# Editing a minibinder against a DUF538 family protein

The target, a DUF538 family protein from flowering plants (Mesangiospermae), or possibly one domain of it: MAEKEGAIINKGHEEGLKMAVSLMEEFELPLGLLHLADVIEVGFVKNTGYIWVKQEKNFEHKFKMIGKLVSYDTEMSGYVEKRRIKNLKGVKGRELMLWLPAYEITVDHPLTGNVQIKSLAGITKTFPAEAFAAGQ

The starting design, a minibinder of 63 residues: NFEDYEFNFNDDMSKEEIIEFYLELLERVIEFLKENIDDEEERELSIELIRQILEALIELLSQ

A model of the two together, with the target as the first chain:
């Protein structure tokens, strides 16, 4: 696709995961935001910030601190910049009986601040960034 | 043009309050769908969310 032109691509679980973690660190995003099982590839376009992640199976994770279930599709994508992910695709959060697609994530500080997650129609929810620390 | 809508609920909401919340959410998503009907991905996501809201309402009303 045109979005992927000029990408750096790392294939396989170890190299893909290493790249994803490095990108989250570079852009000052909480490392626990992404839960990846068996990574097939990770791609990144430096000029635009476009990232995609392919994994073998969709995956659900429960963030214990906030009691929230999050679903990760086999392919996820978005545009990363410092403390922000835009046009996020492939991630949904469980609220009440609904799966709300996560469209944008903004972070004021990855360890001690808040994470705001926006869905369709401007629907938003704010969580402590601590909830998304590595190992959560 | 959509203003941010803080998604606020608490564990103490009554069934009726949850139903009213779902109805308000449904109205917002329908309006979003109307305004973004030409974007295939936003259209598909909106329709799926509308389906989920309706199923949740039916379940709550069936209790």
């Amino acid at each position: 696709m045109a979005e992927k032109e000029g990408a750096i691509i790392n294939k396989g679980h170890e190299e893909g995961l290493k790249m994803a973690v490095s990108l989250m660190e570079e852009f000052e995003l909480p490392l626990g935001l992404l839960h990846l099982a068996d990574v097939i590839e990770v791609g990144f376009v430096k000029n635009t910030g476009y990232i995609w992640v392919k994994q073998e199976k969709n995956f659900e994770h429960k963030f214990k601190m906030i009691g929230k279930l999050v679903s990760y599709d086999t392919e996820m994508s978005g545009y990363v910049e410092k403390r922000r992910i835009k046009n996020l695709k492939g991630v949904k959060g469980r609220e009440l009986m609904l799966w709300l697609p996560a469209y944008e994530i903004t972070v004021d500080h990855p360890l001690t601040g808040n994470v705001q997650i926006k869905s369709l129609a401007g629907i938003t929810k704010t969580f402590p960034a601590e909830a998304f620390a590595a190992g959560q | 043009n959509f203003e941010d809508y803080e998604f606020n609920f608490n564990d103490d909401m009554s069934k009726e309050e949850i139903i009213e919340f779902y109805l308000e959410l449904l109205e917002r998503v329908i309006e979003f769908l109307k305004e973004n009907i030409d974007d295939e991905e936003e259209r598909e996501l909106s329709i799926e969310l509308i389906r989920q809201i309706l199923e949740a309402l039916i379940e709550l009303l069936s209790q």

The site consisted mainly of two stretches of the target's strands and loops. One, from Glu95 to Tyr103, offered a largely nonpolar surface that included Leu96, Met97, Leu98, Trp99 and Leu100. The other, from Gln116 to Thr126, supplied Leu120, Ala121 and Ile123, along with backbone groups free to form hydrogen bonds.

The binder laid its N-terminal loop along the second stretch, where its Tyr5 and Phe7 paired backbone to backbone with the target. Its two helices covered the nonpolar surface, and its Asp4 and Glu41 formed salt bridges with target Lys118 and Lys89, respectively.

All structures and changes in binding described here were computed, not measured. Each candidate was made from, and compared with, the working design, meaning the best one so far, and its edits were carried forward only if it improved on that design.

## R28Y

Per the model, R28Y probably lowered affinity for the target. Arg28, in the first helix, had hydrogen-bonded to the backbone of target Ala121. Tyrosine kept that bond and added packing, while binder Glu6 lost its hydrogen bond to target Thr124. The local contacts did not explain the decline.

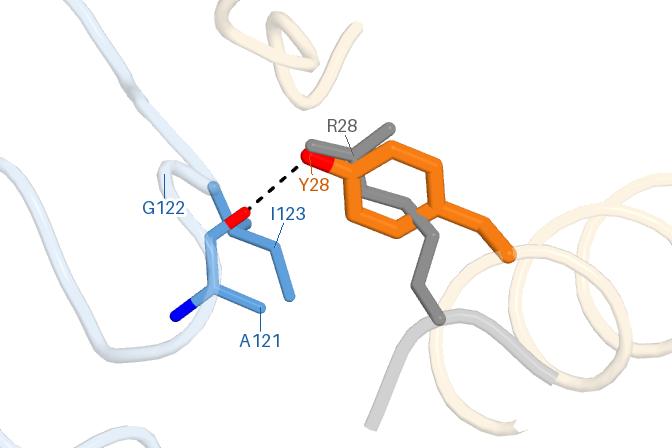
R28Y beside target Ala121, Gly122 and Ile123, with the old side chain gray, the new one orange and target residues blue. These views use one predicted model apiece and draw its polar contacts as dashes; only those that persist from model to model count as bonds in the text.

## L25K/L45E

Scoring L25K/L45E suggested poorer predicted binding. Lys25 still lay against target Ile123, but Glu45, in the second helix, kept only target Leu120 and let go of Pro101. The binder shifted, breaking its Asp4 salt bridge and one Tyr5 backbone bond. Placing charges against nonpolar surface may have been costly, though neither edit was tested alone.

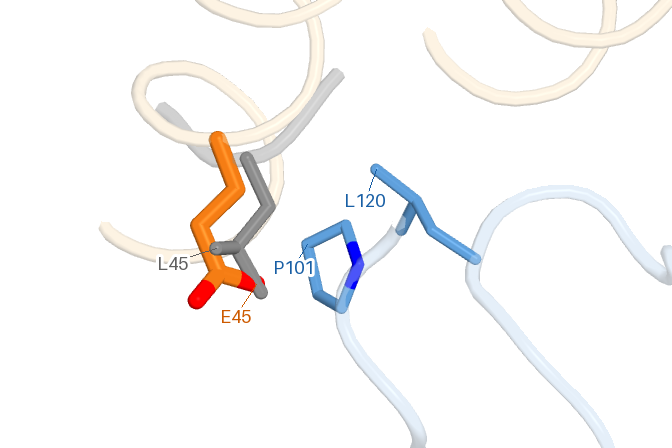
L45E with target Pro101 and Leu120.

## E6D/F32L

With E6D/F32L, the binder was predicted to grip the target about as well as before, so the edits were not kept. Leucine covered target Leu120 and Ala121 as Phe32 had, while the shorter Asp6 lost the hydrogen bond to target Thr124. The Asp4 salt bridge also went, perhaps offset by a new bond from binder Tyr22 to the backbone of target Leu96.

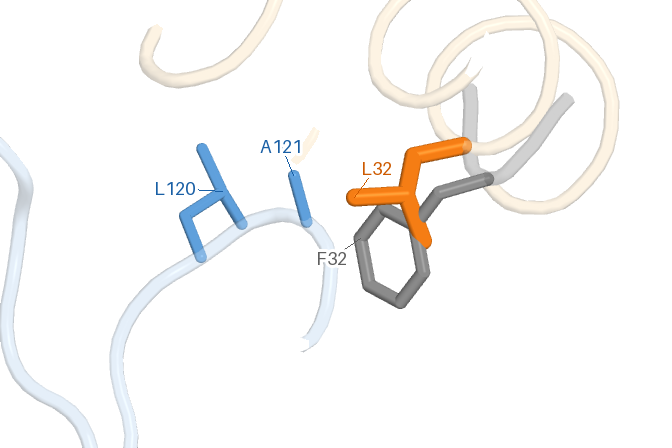
F32L with target Leu120 and Ala121.

## E48D

E48D probably boosted affinity, according to the model, and this candidate became the working design. Position 48, in the second helix, made no lasting contact with the target as either glutamate or aspartate. Elsewhere, binder Asp4 and Glu6 loosened their hold on target Thr124, so the contacts left the gain unexplained.

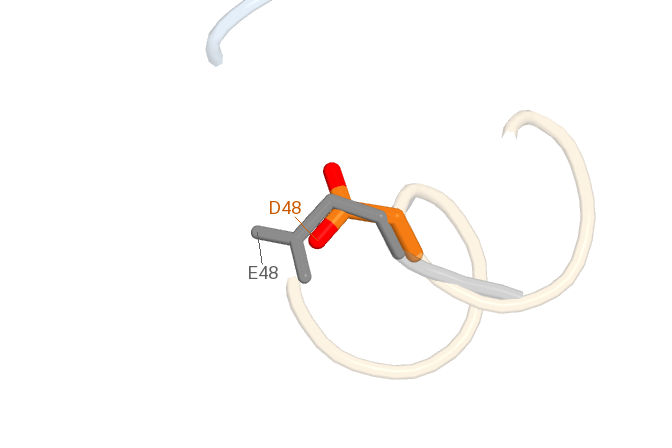
E48D, with no target residue near enough to be drawn.

## F21L/Y22L/E42A/L49H

The prediction for F21L/Y22L/E42A/L49H was far poorer binding. In the first helix, Phe21 and Tyr22 had both rested on target Leu96, and Tyr22 had bonded to its backbone. The leucines did neither, although Leu22 still met target Leu98. Ala42 gave up a faint contact with target Tyr103, and His49 kept target Leu100 but lost Leu120. Uncovering one nonpolar patch and setting a polar ring on another were both plausible causes.

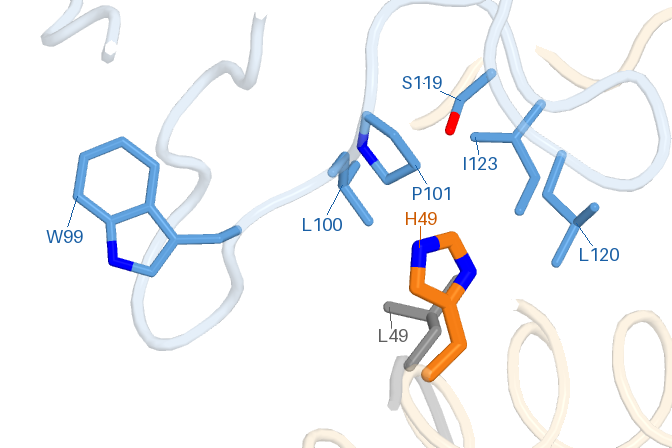
L49H among target Trp99, Leu100, Pro101, Ser119, Leu120 and Ile123.

## E6T/F9W/L45R/I53M

With E6T/F9W/L45R/I53M, the modelled grip was much worse. Trp9 kept the packing of Phe9 and added a hydrogen bond to target Glu95, and Met53 stayed on target Leu98. However, Thr6 made no stable contact, Arg45 left target Leu120 for Tyr103, and binder Phe7 lost its backbone pairing with target Thr124. The new hydrogen bond apparently could not make up for the other changes.

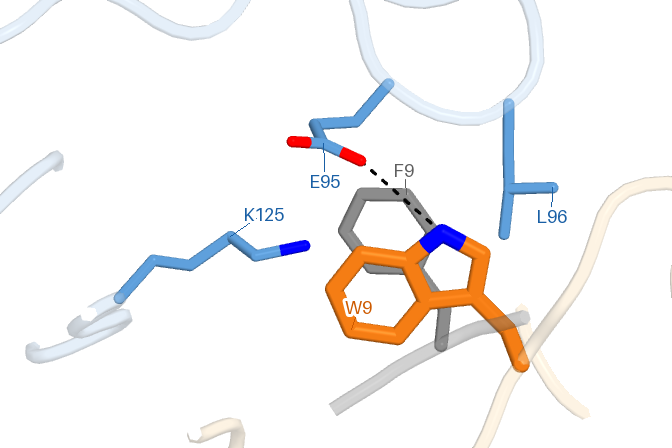
F9W with target Glu95, Leu96 and Lys125, the old binder laid onto the new pose.

## R28K/L49D

Per the model, R28K/L49D probably lowered affinity sharply. The binder could not be placed reliably, so its new contacts were unknown. Arg28 had only grazed target Ala121, whereas Leu49 had sat against target Leu100 and Leu120. Burying a carboxylate between leucines strips it of water without supplying a partner, which made L49D the likelier cause, though it was not isolated.

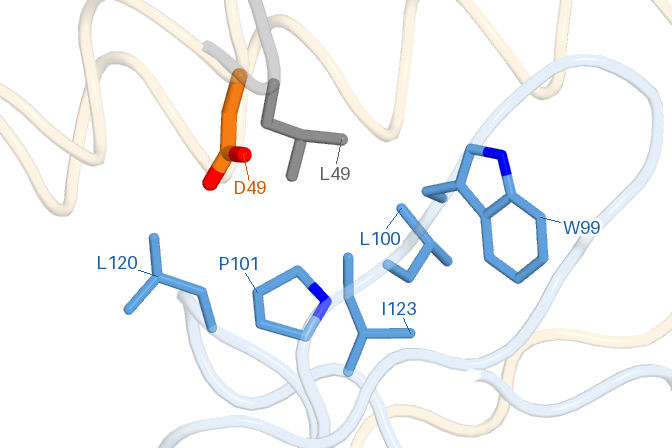
L49D with target Trp99, Leu100, Pro101, Leu120 and Ile123.

## F2S/Y5A/L25R/E41G

Scoring F2S/Y5A/L25R/E41G suggested essentially unchanged binding in the model, and the working design stood. Ser2 lost the packing on target Ala121, Ala5 only brushed the target, and Gly41 gave up the salt bridge to target Lys89. In a shifted pose, Arg25 stretched across target Leu98, Ala121 and Ile123 and bonded to the Ala121 backbone. Its long aliphatic stem and polar tip may have compensated for the losses.

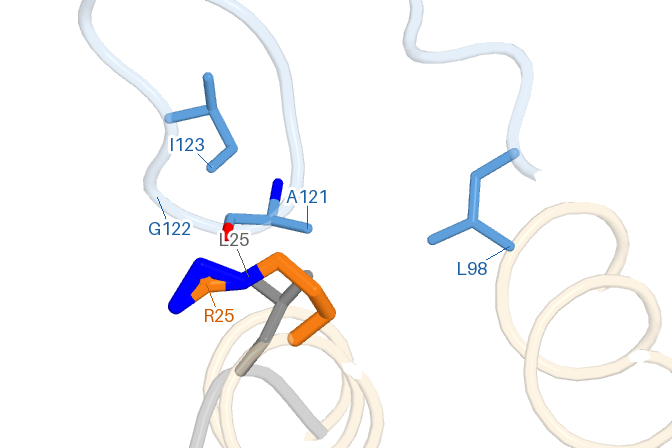
L25R with target Leu98, Ala121, Gly122 and Ile123.

## F7Y

With F7Y, the binder was expected to hold the target about as well, and the edit was set aside. Tyrosine preserved the loop's packing on target Ile123 and its backbone bond with target Thr124. The added hydroxyl found no partner on the target, and binder Leu45 slipped off target Leu120.

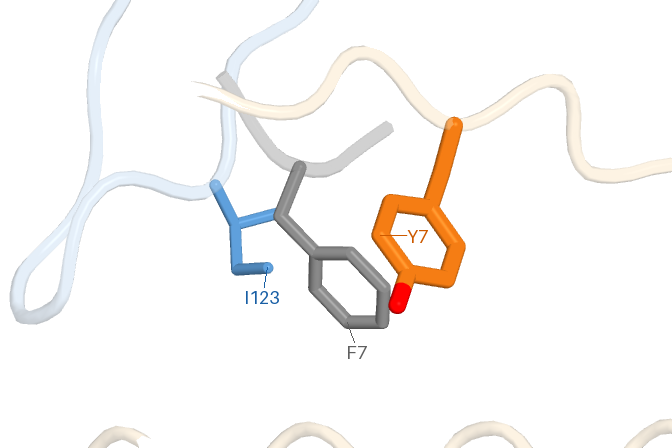
F7Y with target Ile123, the old binder laid onto the new pose.

## Q52D

The model indicated that Q52D probably reduced affinity. Gln52, in the second helix, had lain against target Trp99 and hydrogen-bonded to its backbone, whereas Asp52 merely skimmed target Leu98. Aspartate is shorter and has no amide to donate a hydrogen bond, which likely explained the loss. A new salt bridge from binder Glu42 to target Lys89 did not rescue the candidate.

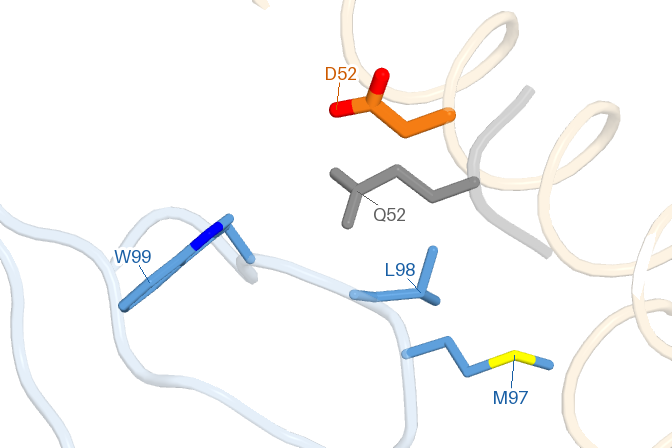
Q52D with target Met97, Leu98 and Trp99.

## E6Y

Scoring E6Y pointed to weaker predicted binding. Glu6 had made only glancing contact with target Gln116 and Thr124, and tyrosine found no steady partner. Binder Phe7 lost its backbone bond with target Thr124, and Phe2 left target Ala121, suggesting that the bulky ring disturbed the way the loop lay.

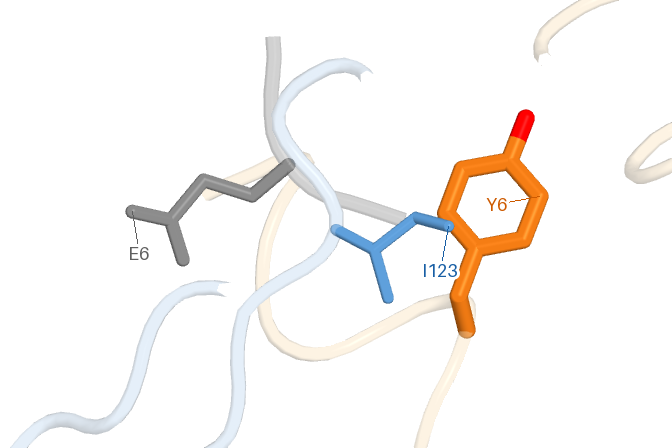
E6Y with target Ile123, the old binder laid onto the new pose.

## F9L/L25E/F32I/E42D

With F9L/L25E/F32I/E42D, the computed grip was far worse. Phe9 had covered target Glu95, Leu96 and Lys125, a patch that leucine scarcely reached. Glu25 put a charge against target Ile123, Ile32 kept the contacts of Phe32, and Asp42 remained marginal. The binder moved, and its Phe7 backbone bond broke again. The lost ring and the new charge could each have contributed.

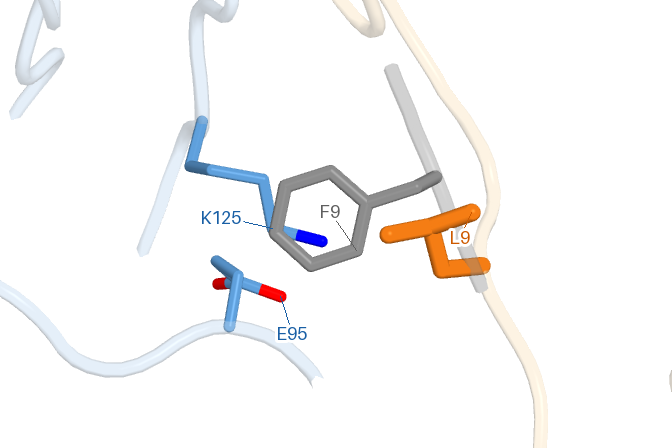
F9L with target Glu95 and Lys125, the old binder laid onto the new pose.

## E3P/L33Y/E41V/E42L

Per the model, E3P/L33Y/E41V/E42L probably raised affinity, and all four edits entered the working design. Val41 kept the packing on target Lys89 without the salt bridge, and Leu42 settled on target Tyr103, which glutamate had hardly reached. Pro3 lightly touched target Ala121 and Gly122, Tyr33 made no lasting contact, and binder Asp4 gained a hydrogen bond to target Gln116. Wider nonpolar contact or a loop stiffened by proline might have accounted for the gain.

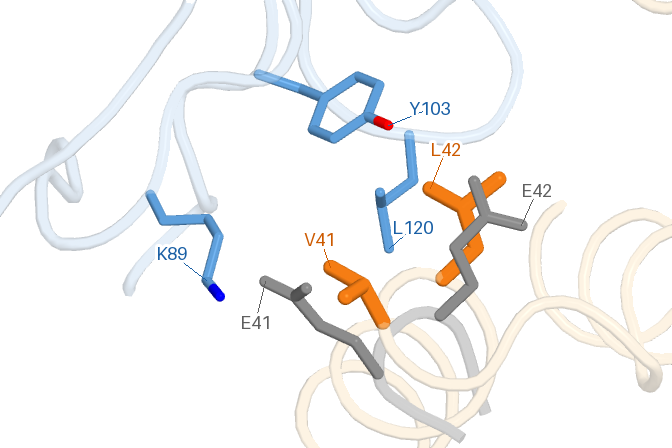
E41V/E42L with target Lys89, Tyr103 and Leu120.

## F7Y/F21L

Scoring F7Y/F21L suggested better predicted binding, and both edits were carried forward. Tyr7 stayed on target Ile123 but lost target Glu95, Leu100 and the Thr124 backbone bond. Leu21 grazed target Leu96, where Phe21 had by then lost steady contact. Binder Glu6, Phe9 and Tyr22 gained packing on target Lys125, Leu100 and Met97, respectively. Since F7Y alone had been neutral on an earlier design, the benefit may have depended on F21L or on the edits adopted in between.

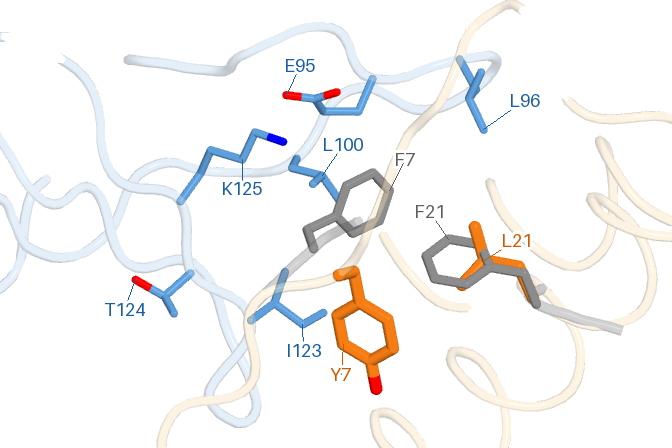
F7Y/F21L with target Glu95, Leu96, Leu100, Ile123, Thr124 and Lys125.

## Y5A/F9K/N10E/A56L

With Y5A/F9K/N10E/A56L, the binder was predicted to grip less well. Ala5 lost the backbone bonds to target Gly122 and Thr124, and Lys9 abandoned the patch formed by target Glu95, Leu96 and Leu100. The pose changed, and the binder's Asp4 salt bridge broke. Glu10 gained packing on target Leu96 and Leu56 on target Leu98, but this seemed too little to offset a loosened loop.

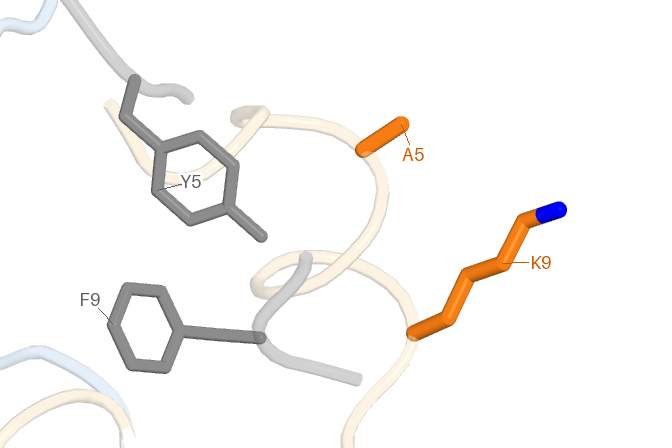
Y5A/F9K, the old binder laid onto the new pose, with no target residue near enough to be drawn.

## P3E/F9Y

According to the model, P3E/F9Y probably did not alter affinity, and it was not adopted. Position 3 stayed at the fringe of the site. Tyr9 hydrogen-bonded to target Lys68 and Glu95 but lost target Leu100, while binder Asp4 and Glu6 each lost a hydrogen bond. Gains and losses appeared to cancel.

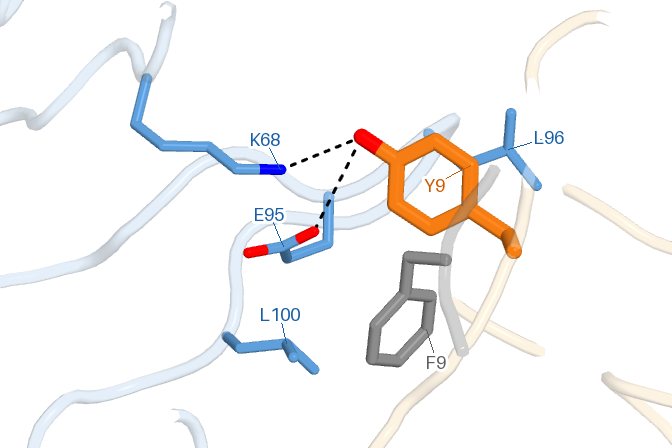
F9Y with target Lys68, Glu95, Leu96 and Leu100.

## D4E/Y5H/N10V/L42T

Scoring D4E/Y5H/N10V/L42T suggested poorer binding in the model. Glu4 kept the bonds to target Gln116 and Lys118, though it no longer lay on target Thr124. His5 preserved the backbone pairing, Val10 remained peripheral, and Thr42 still met target Tyr103. Such similar contacts gave no clear reason for the decline.

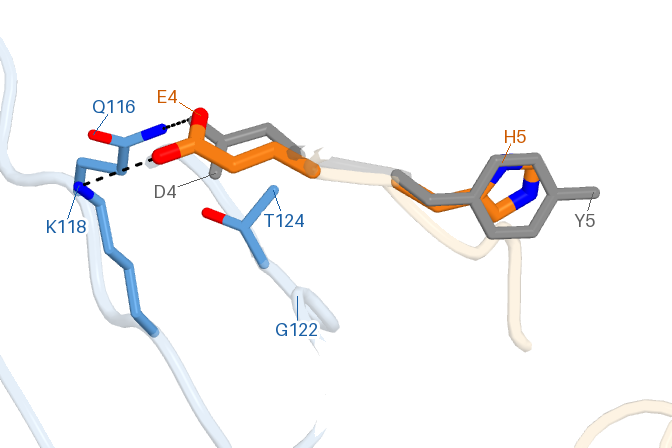
D4E/Y5H with target Gln116, Lys118, Gly122 and Thr124.

## Q52F/L60Y

With Q52F/L60Y, the predicted grip was far weaker, and no trustworthy arrangement of the complex emerged. Gln52 had bonded to the backbone of target Trp99, and Leu60 had rested on target Met97. Phenylalanine's side chain cannot make that bond, and two large rings may have crowded this face of the second helix. As with Q52D, the result was consistent with a need for glutamine's amide.

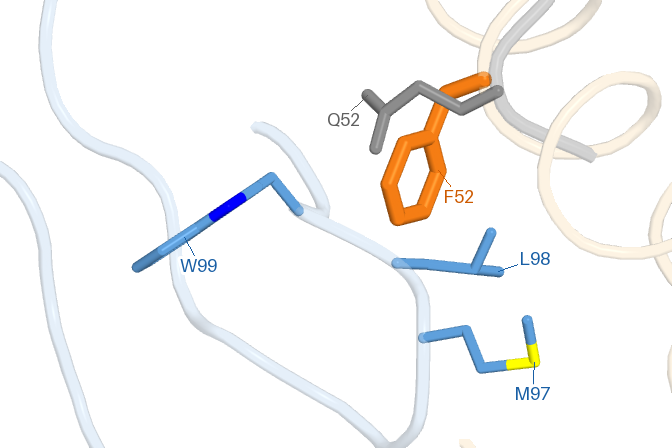
Q52F with target Met97, Leu98 and Trp99, the candidate laid onto the earlier design's pose.

## N10S/I18Q

Per the model, N10S/I18Q probably boosted affinity, and the candidate became the working design. Ser10 brushed target Leu96 as asparagine had, while Gln18, in the first helix, touched it less than isoleucine had. Binder Tyr7 gained a backbone hydrogen bond to target Lys125, and Phe9 packed against the same lysine. Binder Asp4 traded its bond to target Gln116 for packing on target Lys118. The benefit may therefore have been indirect, through a better seated loop.

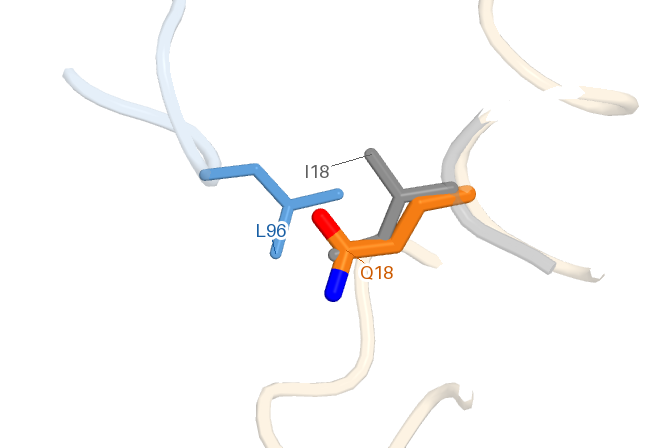
I18Q with target Leu96.

## The final design

The best design overall carried E3P/F7Y/N10S/I18Q/F21L/L33Y/E41V/E42L/E48D. It was predicted to bind far better than the starting design, and its interface was modelled with confidence.

Its sequence: NFPDYEYNFSDDMSKEEQIELYLELLERVIEFYKENIDDEVLRELSIDLIRQILEALIELLSQ

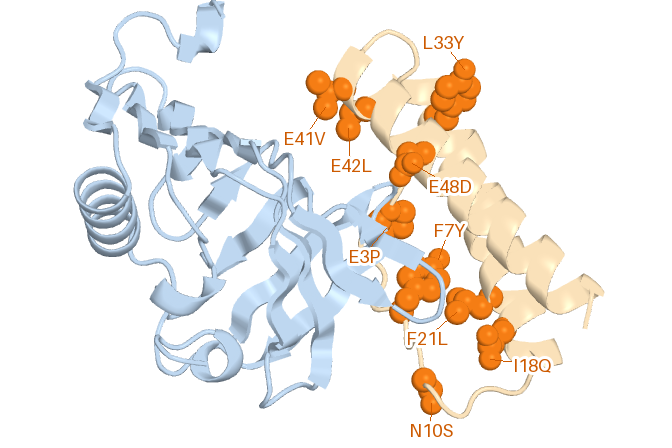
The whole final complex, with the target pale blue, the binder pale orange and side chains that differ from the start as orange spheres.

## What the target wanted from a binder

The predictions favored a loop laid closely along the target's strand. In the final design, binder Tyr5 and Tyr7 paired with the target backbone around Gly122 and Thr124, flanked by Asp4 on target Lys118 and Glu6 on target Thr126. Binder position 9 suited phenylalanine or tyrosine over target Glu95 and Leu96. Candidates with leucine, lysine or tryptophan there fared worse, though each carried other edits.

On the helices, the predictions favored a mostly nonpolar face. Binder Tyr22 covered target Leu96 to Leu98, Leu25 met target Ile123, Phe32 and Leu45 lay on target Leu120, and Leu49 sat on target Leu100 and Pro101. Binder Val41 and Leu42 carried this face to target Lys89 and Tyr103, where no salt bridge was required. The clearest polar preference was binder Gln52, bonded to the backbone of target Trp99.

The changes to avoid were replacing Gln52, putting tyrosine at position 6 or 28 and, on the evidence of combined edits, placing polar residues at position 49 or charged ones at 45. Position 25 accepted arginine in one candidate, but those with lysine or glutamate there declined. An added hydrogen bond did not guarantee better predicted binding, and some gains came from positions with little or no target contact, so the model also rewarded edits outside the core of the interface.